Changes to an antibody Fv against a PqqD family protein

The target was an HPr-rel-A system PqqD family protein from Pseudomonadota.

Target sequence: MHRYRAAPAATLRIEPLDSLTLIYHRTSGITHVVDSPVPELIAALDNQTLTLDEALAALAAAHDLIDPDRAALAARLGELTQAGLVEQV

Starting Fv, numbered sequentially along each chain: VH: QVQLVQSGAEVKKPGASVKVSCKASGYTFTNYFMHWVRQAPGQGLEWMGYIIIRSGHTKYAQNFQDRVTMTRDTSISTAYMELSRLRSDDTAVYYCARTGGRLTKTFGIDYWGQGTTVTVSS VL: DIVMSQSPSSLSASVGDRVTITCKSSQSLKAKNIDTLVLAWYQQKPGKSPKLLIYWNSTRASGVPDRFSGSGSGTDFTLTISSLQPEDFATYYCQQLLSGATFGQGTKLEIK

Predicted complex (target, then binder):
Amino acid sequence: MHRYRAAPAATLRIEPLDSLTLIYHRTSGITHVVDSPVPELIAALDNQTLTLDEALAALAAAHDLIDPDRAALAARLGELTQAGLVEQV
Amino acid sequence: QVQLVQSGAEVKKPGASVKVSCKASGYTFTNYFMHWVRQAPGQGLEWMGYIIIRSGHTKYAQNFQDRVTMTRDTSISTAYMELSRLRSDDTAVYYCARTGGRLTKTFGIDYWGQGTTVTVSS
Amino acid sequence: DIVMSQSPSSLSASVGDRVTITCKSSQSLKAKNIDTLVLAWYQQKPGKSPKLLIYWNSTRASGVPDRFSGSGSGTDFTLTISSLQPEDFATYYCQQLLSGATFGQGTKLEIK
Repeated sequence: MHRYRAAPAATLRIEPLDSLTLIYHRTSGITHVVDSPVPELIAALDNQTLTLDEALAALAAAHDLIDPDRAALAARLGELTQAGLVEQV
Repeated sequence: QVQLVQSGAEVKKPGASVKVSCKASGYTFTNYFMHWVRQAPGQGLEWMGYIIIRSGHTKYAQNFQDRVTMTRDTSISTAYMELSRLRSDDTAVYYCARTGGRLTKTFGIDYWGQGTTVTVSS
Repeated sequence: DIVMSQSPSSLSASVGDRVTITCKSSQSLKAKNIDTLVLAWYQQKPGKSPKLLIYWNSTRASGVPDRFSGSGSGTDFTLTISSLQPEDFATYYCQQLLSGATFGQGTKLEIK
């Protein structure tokens, strides 16, 4: 069972931009464009490690998840991990 | 490969509406935004609005706010733009064009449809 | 809506010339907490759809030759073509993506 954690907060700059969110990853120097539920997911993974199912439950409980599809969230976690915005522990 | 294929040319009278379709292929449709951009003959590009494909949320340019509706059908990977109360100065080529709303490094319109000519004449 | 004002509206130049096209926004395109300018440049040839050249103000899109460069700050932006090639004669547009996606009026670059 894979567990996930957000990249350290000091390495990220996050800014809402209209209907989107920008995430600047200071370590890579890359600015990413994301939509919901990525900002909420990163917040849920801040300073804690969660499995996919724990992350899904946290989003449903705290953030009223708009896209509850488990497969879609798994794909987003994989993409965020590949970009370095999330770490697999 | 990414493709955006638009519906064919339309001839309309003033006061009518037009609905242009844009069928996407070669990528995950729900991971992107769809913009609509028009270009009147001999004129520049005019942004009309976008739709977030996943949620259906829209943002319209001020000039079109009361006449434009953007929708999508995710089951057939198709976006739609409807412009109502047409007038002669709505004669233009209408483009659908995508940009990333998911995790992307490129933030610009990277793929455009072929354009749909809409002619409004009495 | 953020208004984008582009100049000149047209210009003539010869192959090999250095060309600059300017674009000004009605408000800063700098993201508040991020040192990033949300500005893109496009090339359009007659009868064709536009092609993305530059995004994030200064990042070249894939396959775009390095003679194209973007620069600027806050509200003032420049596209530079360092040595014009015959295929560069086209119309160029700037676009802000901070709020919506409005375009400049375009600059037609013609062969002298």

All the structures and shifts in binding described here came from computation, and none was measured.

The first mutant carried VH R102F, in CDR-H3, where Arg102 had rested against target Arg76 and formed a salt bridge with target Glu79. Predicted affinity increased greatly, and this mutant became the parent sequence. The Fv shifted its pose, and the new ring settled against His32, Glu79, Leu80 and Ala83 of the target. VH Phe33 and Ile52 gained packing, while VH Tyr50 and Leu103 gave up hydrogen bonds. Covering this mostly helical, partly nonpolar patch was probably worth more than the salt bridge.

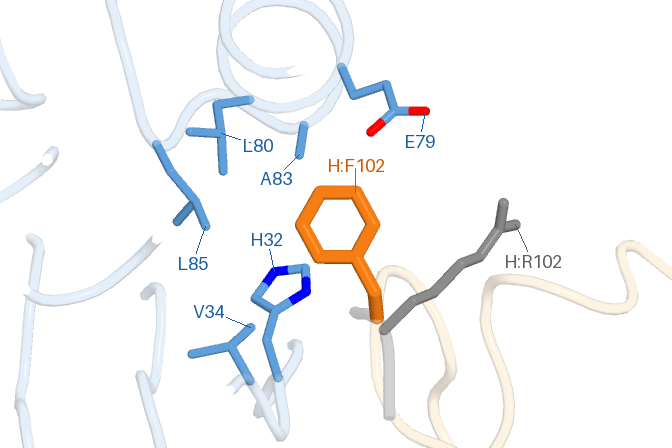
VH R102F, with the old binder laid onto the new pose, the old side chain in gray, the new one in orange, and target His32, Glu79, Leu80 and Ala83 in blue. Throughout, dashed lines are the polar contacts of just the one model drawn; the description keeps to bonds found in a majority of the models.

Next came VL A31H, in CDR-L1, whose small alanine had been tucked against target Glu15. The result was a large decrease in predicted affinity. The histidine still touched that glutamate and added a hydrogen bond to the backbone of target Pro16, but VL Lys32 and Asn33 lost hydrogen bonds to target Glu15 and Ile14, respectively. The larger side chain may have disturbed how the loop lay along the target strand.

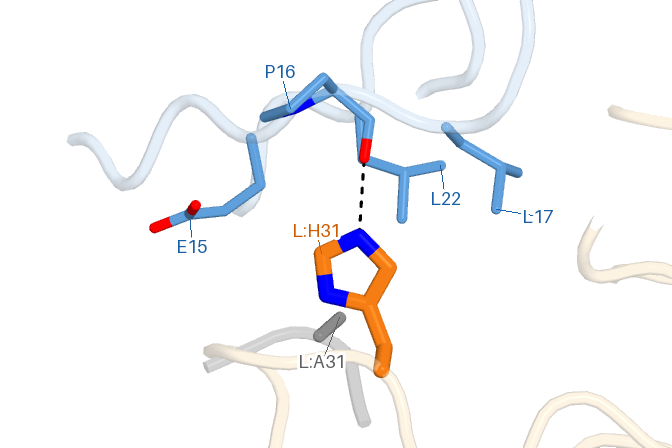
VL A31H beside target Glu15, Pro16, Leu17 and Leu22.

In CDR-L2, VL W56N replaced a tryptophan that had leaned on target Thr31. Predicted affinity decreased sharply. The asparagine found no lasting contact with the target, and across the interface VH Phe102 lost touch with target Ala83. A short polar side chain presumably could not supply the reach or the broad surface of the indole ring.

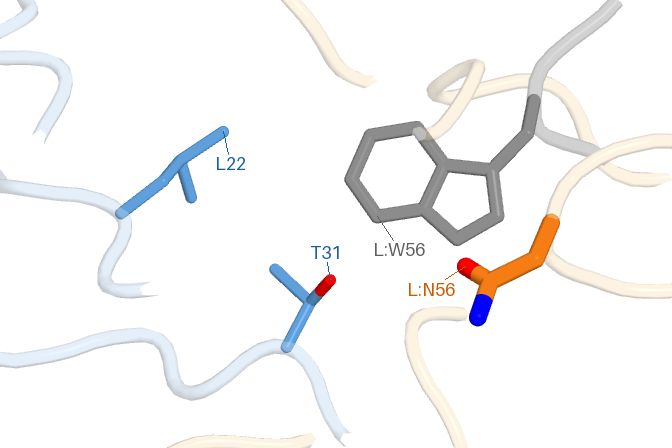
VL W56N with target Leu22 and Thr31.

VH G101D put a side chain on a CDR-H3 glycine whose backbone had been hydrogen-bonded to the backbone of target Val33. With this change, predicted affinity decreased. The aspartate only grazed that valine, the backbone bond was gone, and neighboring VH Phe102 came away from target His32. The loop may have needed the small size or backbone freedom of glycine to sit this close.

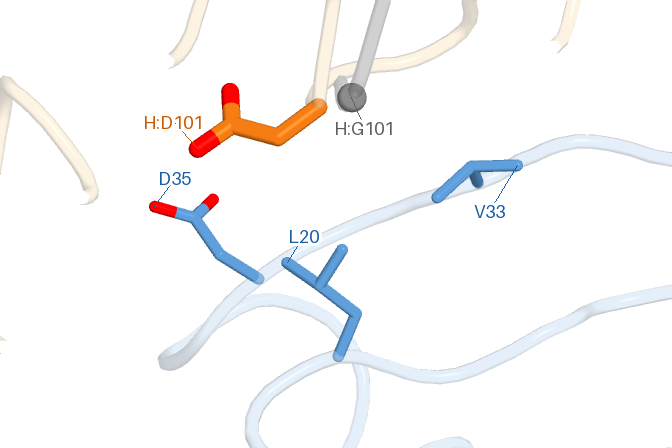
VH G101D near target Leu20, Val33 and Asp35, with the old binder laid onto the new pose.

Two CDR-H2 changes came together in VH H57L+K59R. In the parent sequence, VH His57 had hydrogen-bonded to target Asp35, and VH Lys59 had formed a salt bridge with target Asp18. The pair decreased predicted affinity. Arginine preserved the salt bridge, but leucine made no consistent contact, and VH Ser55 also lost its bond to target Asp35. Stripping polar partners from that carboxylate was a plausible cost, although neither change was tested alone.

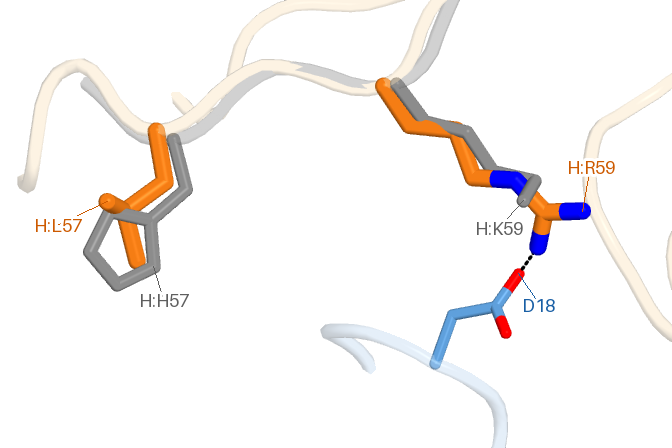
VH H57L+K59R with target Asp18, the old binder superimposed on the new pose.

VL W56V exchanged the tryptophan lying against target Thr31 for a small hydrophobic residue. There was a steep decrease in predicted affinity. The mutant could not be placed reliably on the target, so its contacts could not be interpreted. Taken with the asparagine result, it suggested that this position needed a large ring and that nonpolar character alone was insufficient.

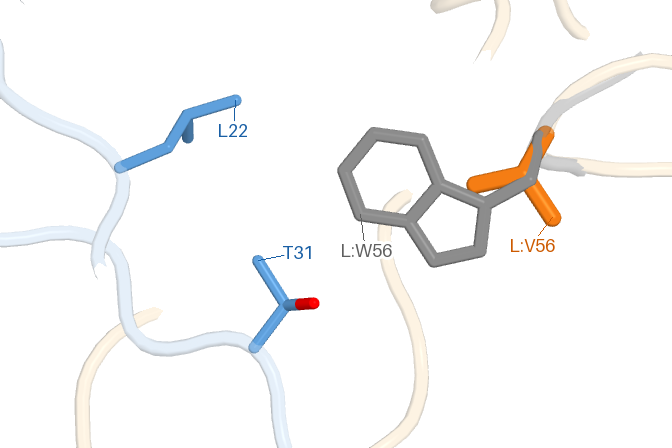
VL W56V shown with target Leu22 and Thr31.

The next mutant, VH G101A+F102R, altered both the glycine bonded to the backbone of target Val33 and the phenylalanine covering target His32, Glu79, Leu80 and Ala83. Predicted affinity decreased. The pose moved, the restored arginine returned to target Arg76 and Glu79, and the alanine made its backbone bond with target Asp35. Losing the nonpolar packing and placing two arginines close together probably hurt, but the alanine's share could not be separated out.

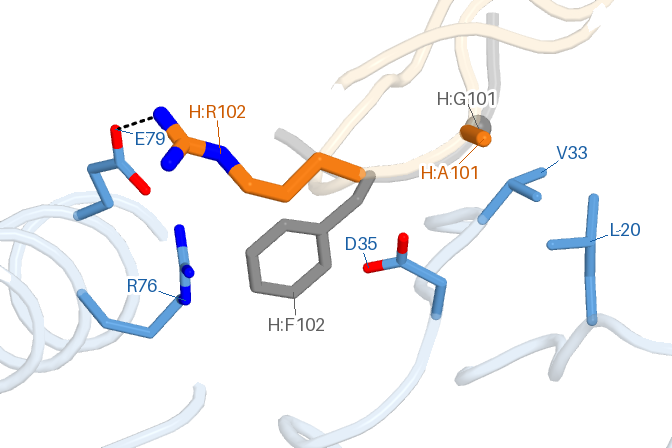
VH G101A+F102R among target Val33, Asp35, Arg76 and Glu79, with the old binder laid onto the new pose.

VH L103T + VL A31G involved both chains. VH Leu103 had packed against target His32 and Ala83, with its backbone hydrogen-bonded to that histidine, while VL Ala31 had touched target Glu15. Together the changes brought a decrease in predicted affinity. Threonine held on to target His32 but not Ala83, glycine hardly reached target Glu15, and VL Asn33 lost contacts with that glutamate too. Either a branch close to the CDR-H3 backbone or a looser CDR-L1 could have been responsible.

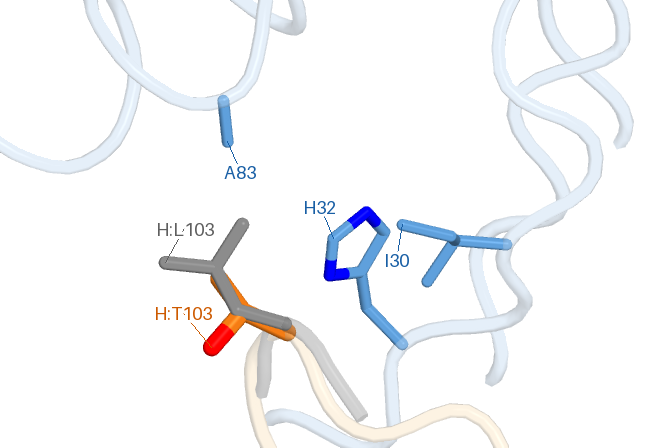
The VH L103T change beside target Ile30, His32 and Ala83.

VH G101N placed a neutral amide where glycine had paired with the backbone of target Val33. The mutant showed decreased predicted affinity. Asparagine did make contacts, lying against target Leu20 and hydrogen-bonding to target Asp35. However, VH Phe33 left target Val33, VH Phe102 left target His32, and VH Arg54 lost its salt bridge to target Glu79. Making room for a side chain apparently cost more than the new contacts returned.

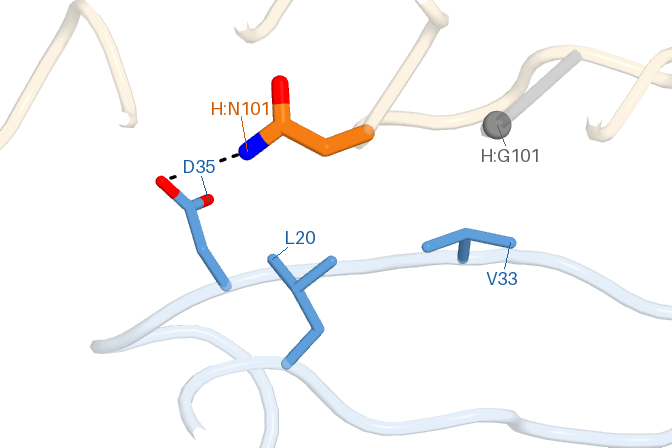
VH G101N with target Leu20, Val33 and Asp35.

Farther along CDR-H3, VH F107M swapped a ring that had rested on target Val33 for a flexible thioether. This decreased predicted affinity. Methionine reached both Leu20 and Val33 of the target, yet VH Ile52 and Phe33 lost their own packing on those residues. The rigid ring may have helped to organize the hydrophobic cluster around it.

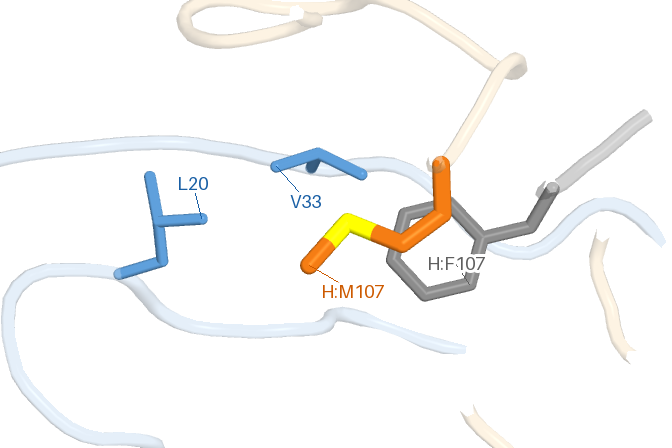
VH F107M next to target Leu20 and Val33.

VH Y50V shortened a CDR-H2 residue whose ring had lain against target Leu20. Predicted affinity decreased relative to the parent sequence. Valine had no stable contact with the target, so the simplest reading was that it was too short to cover the leucine.

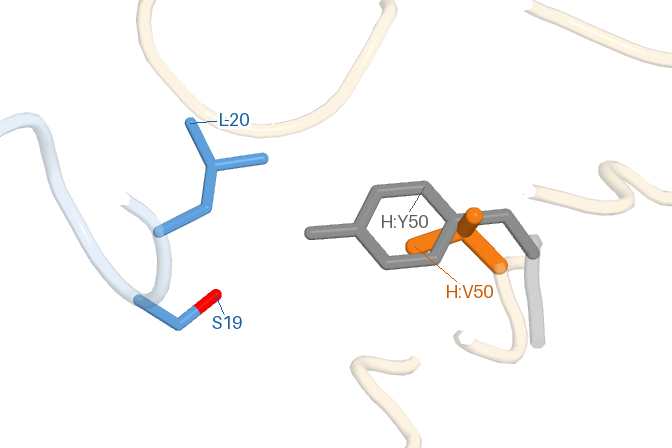
VH Y50V with target Ser19 and Leu20.

With VH G101S, a small hydroxyl-bearing residue took the place of the glycine bonded to target Val33. A decrease in predicted affinity followed. Serine bonded to target Asp35 through both backbone and side chain, and the pose shifted. CDR-H2 gained contacts at target Asp18 and Ser19, but VH Arg54 lost its salt bridge and VH Phe33 came off target Val33. Even a small side chain seemed enough to unsettle the fit.

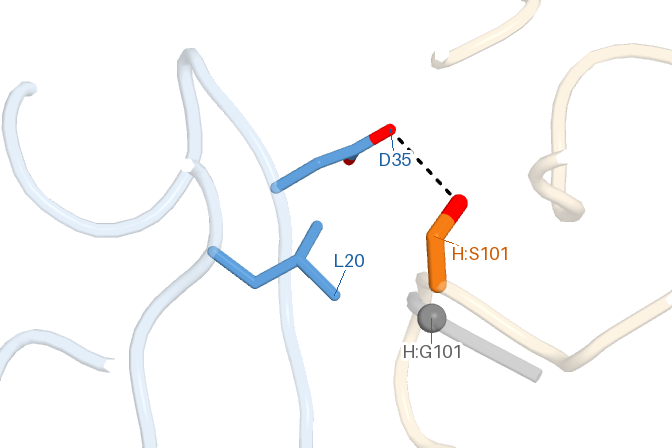
VH G101S near target Leu20 and Asp35, with the old binder overlaid on the new pose.

VL K32E reversed a charge in CDR-L1, where the lysine had used its backbone to hydrogen-bond to target Glu15. Predicted affinity increased, and the change was carried into the parent sequence. Glutamate made the same backbone bond, so the contacts did not explain the gain. A longer-range electrostatic effect, perhaps involving target Arg13, was one possibility.

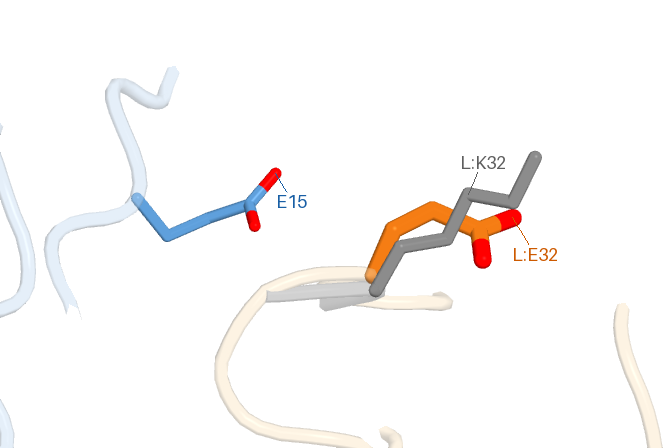
VL K32E beside target Glu15.

On that background came VL N33I+L98Y. In CDR-L1, Asn33 had hydrogen-bonded to the backbone of target Ile14 and had both touched and bonded to target Glu15. In CDR-L3, Leu98 had sat against target Leu17. The double change increased predicted affinity and gave a new parent sequence. Isoleucine lay along target Arg13, Ile14 and Glu15 and kept the backbone bond to the glutamate, while tyrosine stayed on target Leu17. Broader packing along the strand may have helped, though the larger tyrosine could also have contributed.

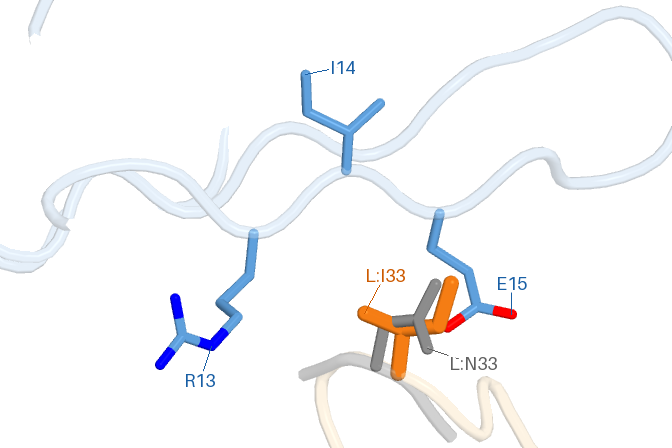
The VL N33I change with target Arg13, Ile14 and Glu15.

VH F102L+L103A trimmed two CDR-H3 neighbors. The phenylalanine had covered target His32, Glu79, Leu80 and Ala83, and the leucine had also touched target His32 and Ala83. Predicted affinity was essentially unchanged, and the parent sequence was retained. VH Leu102 reached the same patch except for target Leu80, while VH Ala103 lost its packing but kept the backbone bond to target His32. At least in this pairing, an aliphatic residue appeared adequate at VH 102, and the backbone seemed to matter more than bulk at VH 103.

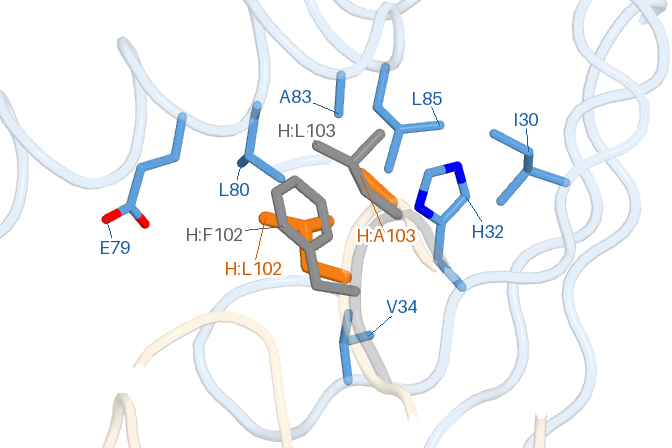
VH F102L+L103A facing target His32, Glu79, Leu80 and Ala83.

VH G101R introduced a long, positively charged side chain at the glycine that paired with target Val33. Here predicted affinity decreased. Arginine kept the backbone pairing and even added packing and hydrogen bonding to the same valine, so the contacts offered no explanation. Strain in the loop or the cost of partly burying a charge might have outweighed them.

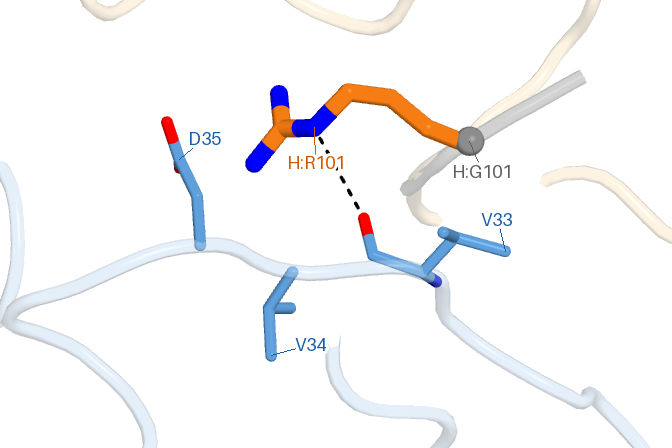
VH G101R alongside target Val33, Val34 and Asp35.

VH L103I+T104S combined two conservative changes. The leucine had contacted target His32 and Ala83, whereas the threonine had only brushed target Ile30 and Thr31. Predicted affinity decreased for this mutant. Isoleucine kept the backbone bond and the contact with target Ala83 but no longer packed against target His32, and serine remained just as peripheral as threonine. Like the threonine tried at VH 103, isoleucine branches at its beta carbon, which may have suited the loop poorly, but both had been tested only alongside another change.

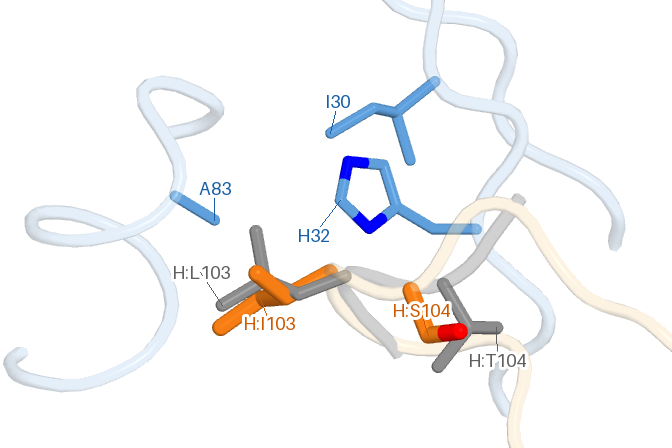
VH L103I+T104S with target Ile30, His32 and Ala83.

VH G101F set an aromatic residue in place of the glycine bonded to the backbone of target Val33. The change decreased predicted affinity. The ring packed against target Val34 and Asp35, but the backbone bond disappeared, VH Phe102 left target Ala83, and VH Leu103 stopped packing against target His32. The added bulk probably displaced the loop from its close fit.

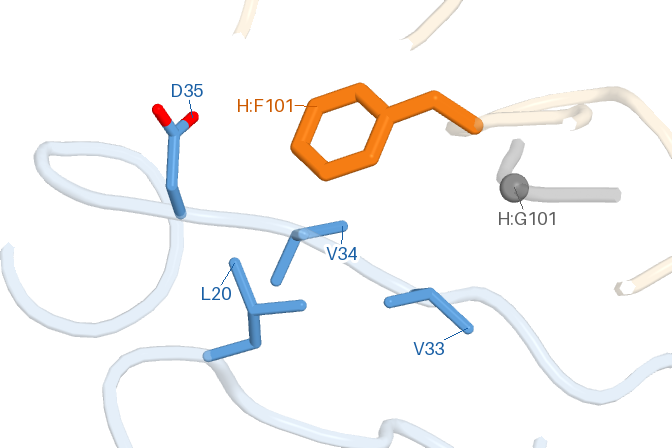
VH G101F among target Leu20, Val33, Val34 and Asp35.

The best design in the series combined VH R102F with VL K32E+N33I+L98Y. Its predicted affinity was far higher than that of the starting Fv, and its interface was modelled with confidence.

Final sequence: VH: QVQLVQSGAEVKKPGASVKVSCKASGYTFTNYFMHWVRQAPGQGLEWMGYIIIRSGHTKYAQNFQDRVTMTRDTSISTAYMELSRLRSDDTAVYYCARTGGFLTKTFGIDYWGQGTTVTVSS VL: DIVMSQSPSSLSASVGDRVTITCKSSQSLKAEIIDTLVLAWYQQKPGKSPKLLIYWNSTRASGVPDRFSGSGSGTDFTLTISSLQPEDFATYYCQQLYSGATFGQGTKLEIK

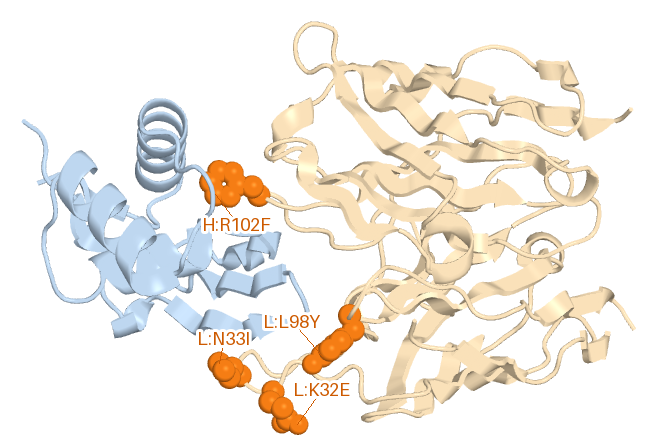
The whole final complex, with the target in pale blue, the binder in pale orange, and the side chains that differ from the start as orange spheres.

So what did this target want from a binder? In CDR-H3, the predictions favored a hydrophobic side chain at VH 102, against target His32, Glu79, Leu80 and Ala83. Phenylalanine did far better there than arginine, and leucine did about as well as phenylalanine when paired with VH Ala103. They also favored glycine at VH 101, bonded to the backbone of target Val33, and aromatic rings at VH 50, VH 107 and especially VL 56, covering target Leu20, Val33 and Thr31, respectively.

Along the target strand from Arg13 to Leu17, the predictions favored alanine at VL 31, glutamate over lysine at VL 32, and isoleucine at VL 33 together with tyrosine at VL 98, with the CDR-L1 backbone bonds to target Glu15 intact. The best design also kept polar partners for the target's acidic residues, with VH Lys59 at Asp18, VH Ser55 at Asp35 and VH Arg54 at Glu79.

The things to avoid, by the same predictions, were a side chain at VH 101, a small residue at VL 56, histidine at VL 31 and, less certainly, beta branching at VH 103. Several mutants made new contacts and still lost predicted affinity, so each change had to be judged by what its neighbors gave up as well as by what it touched.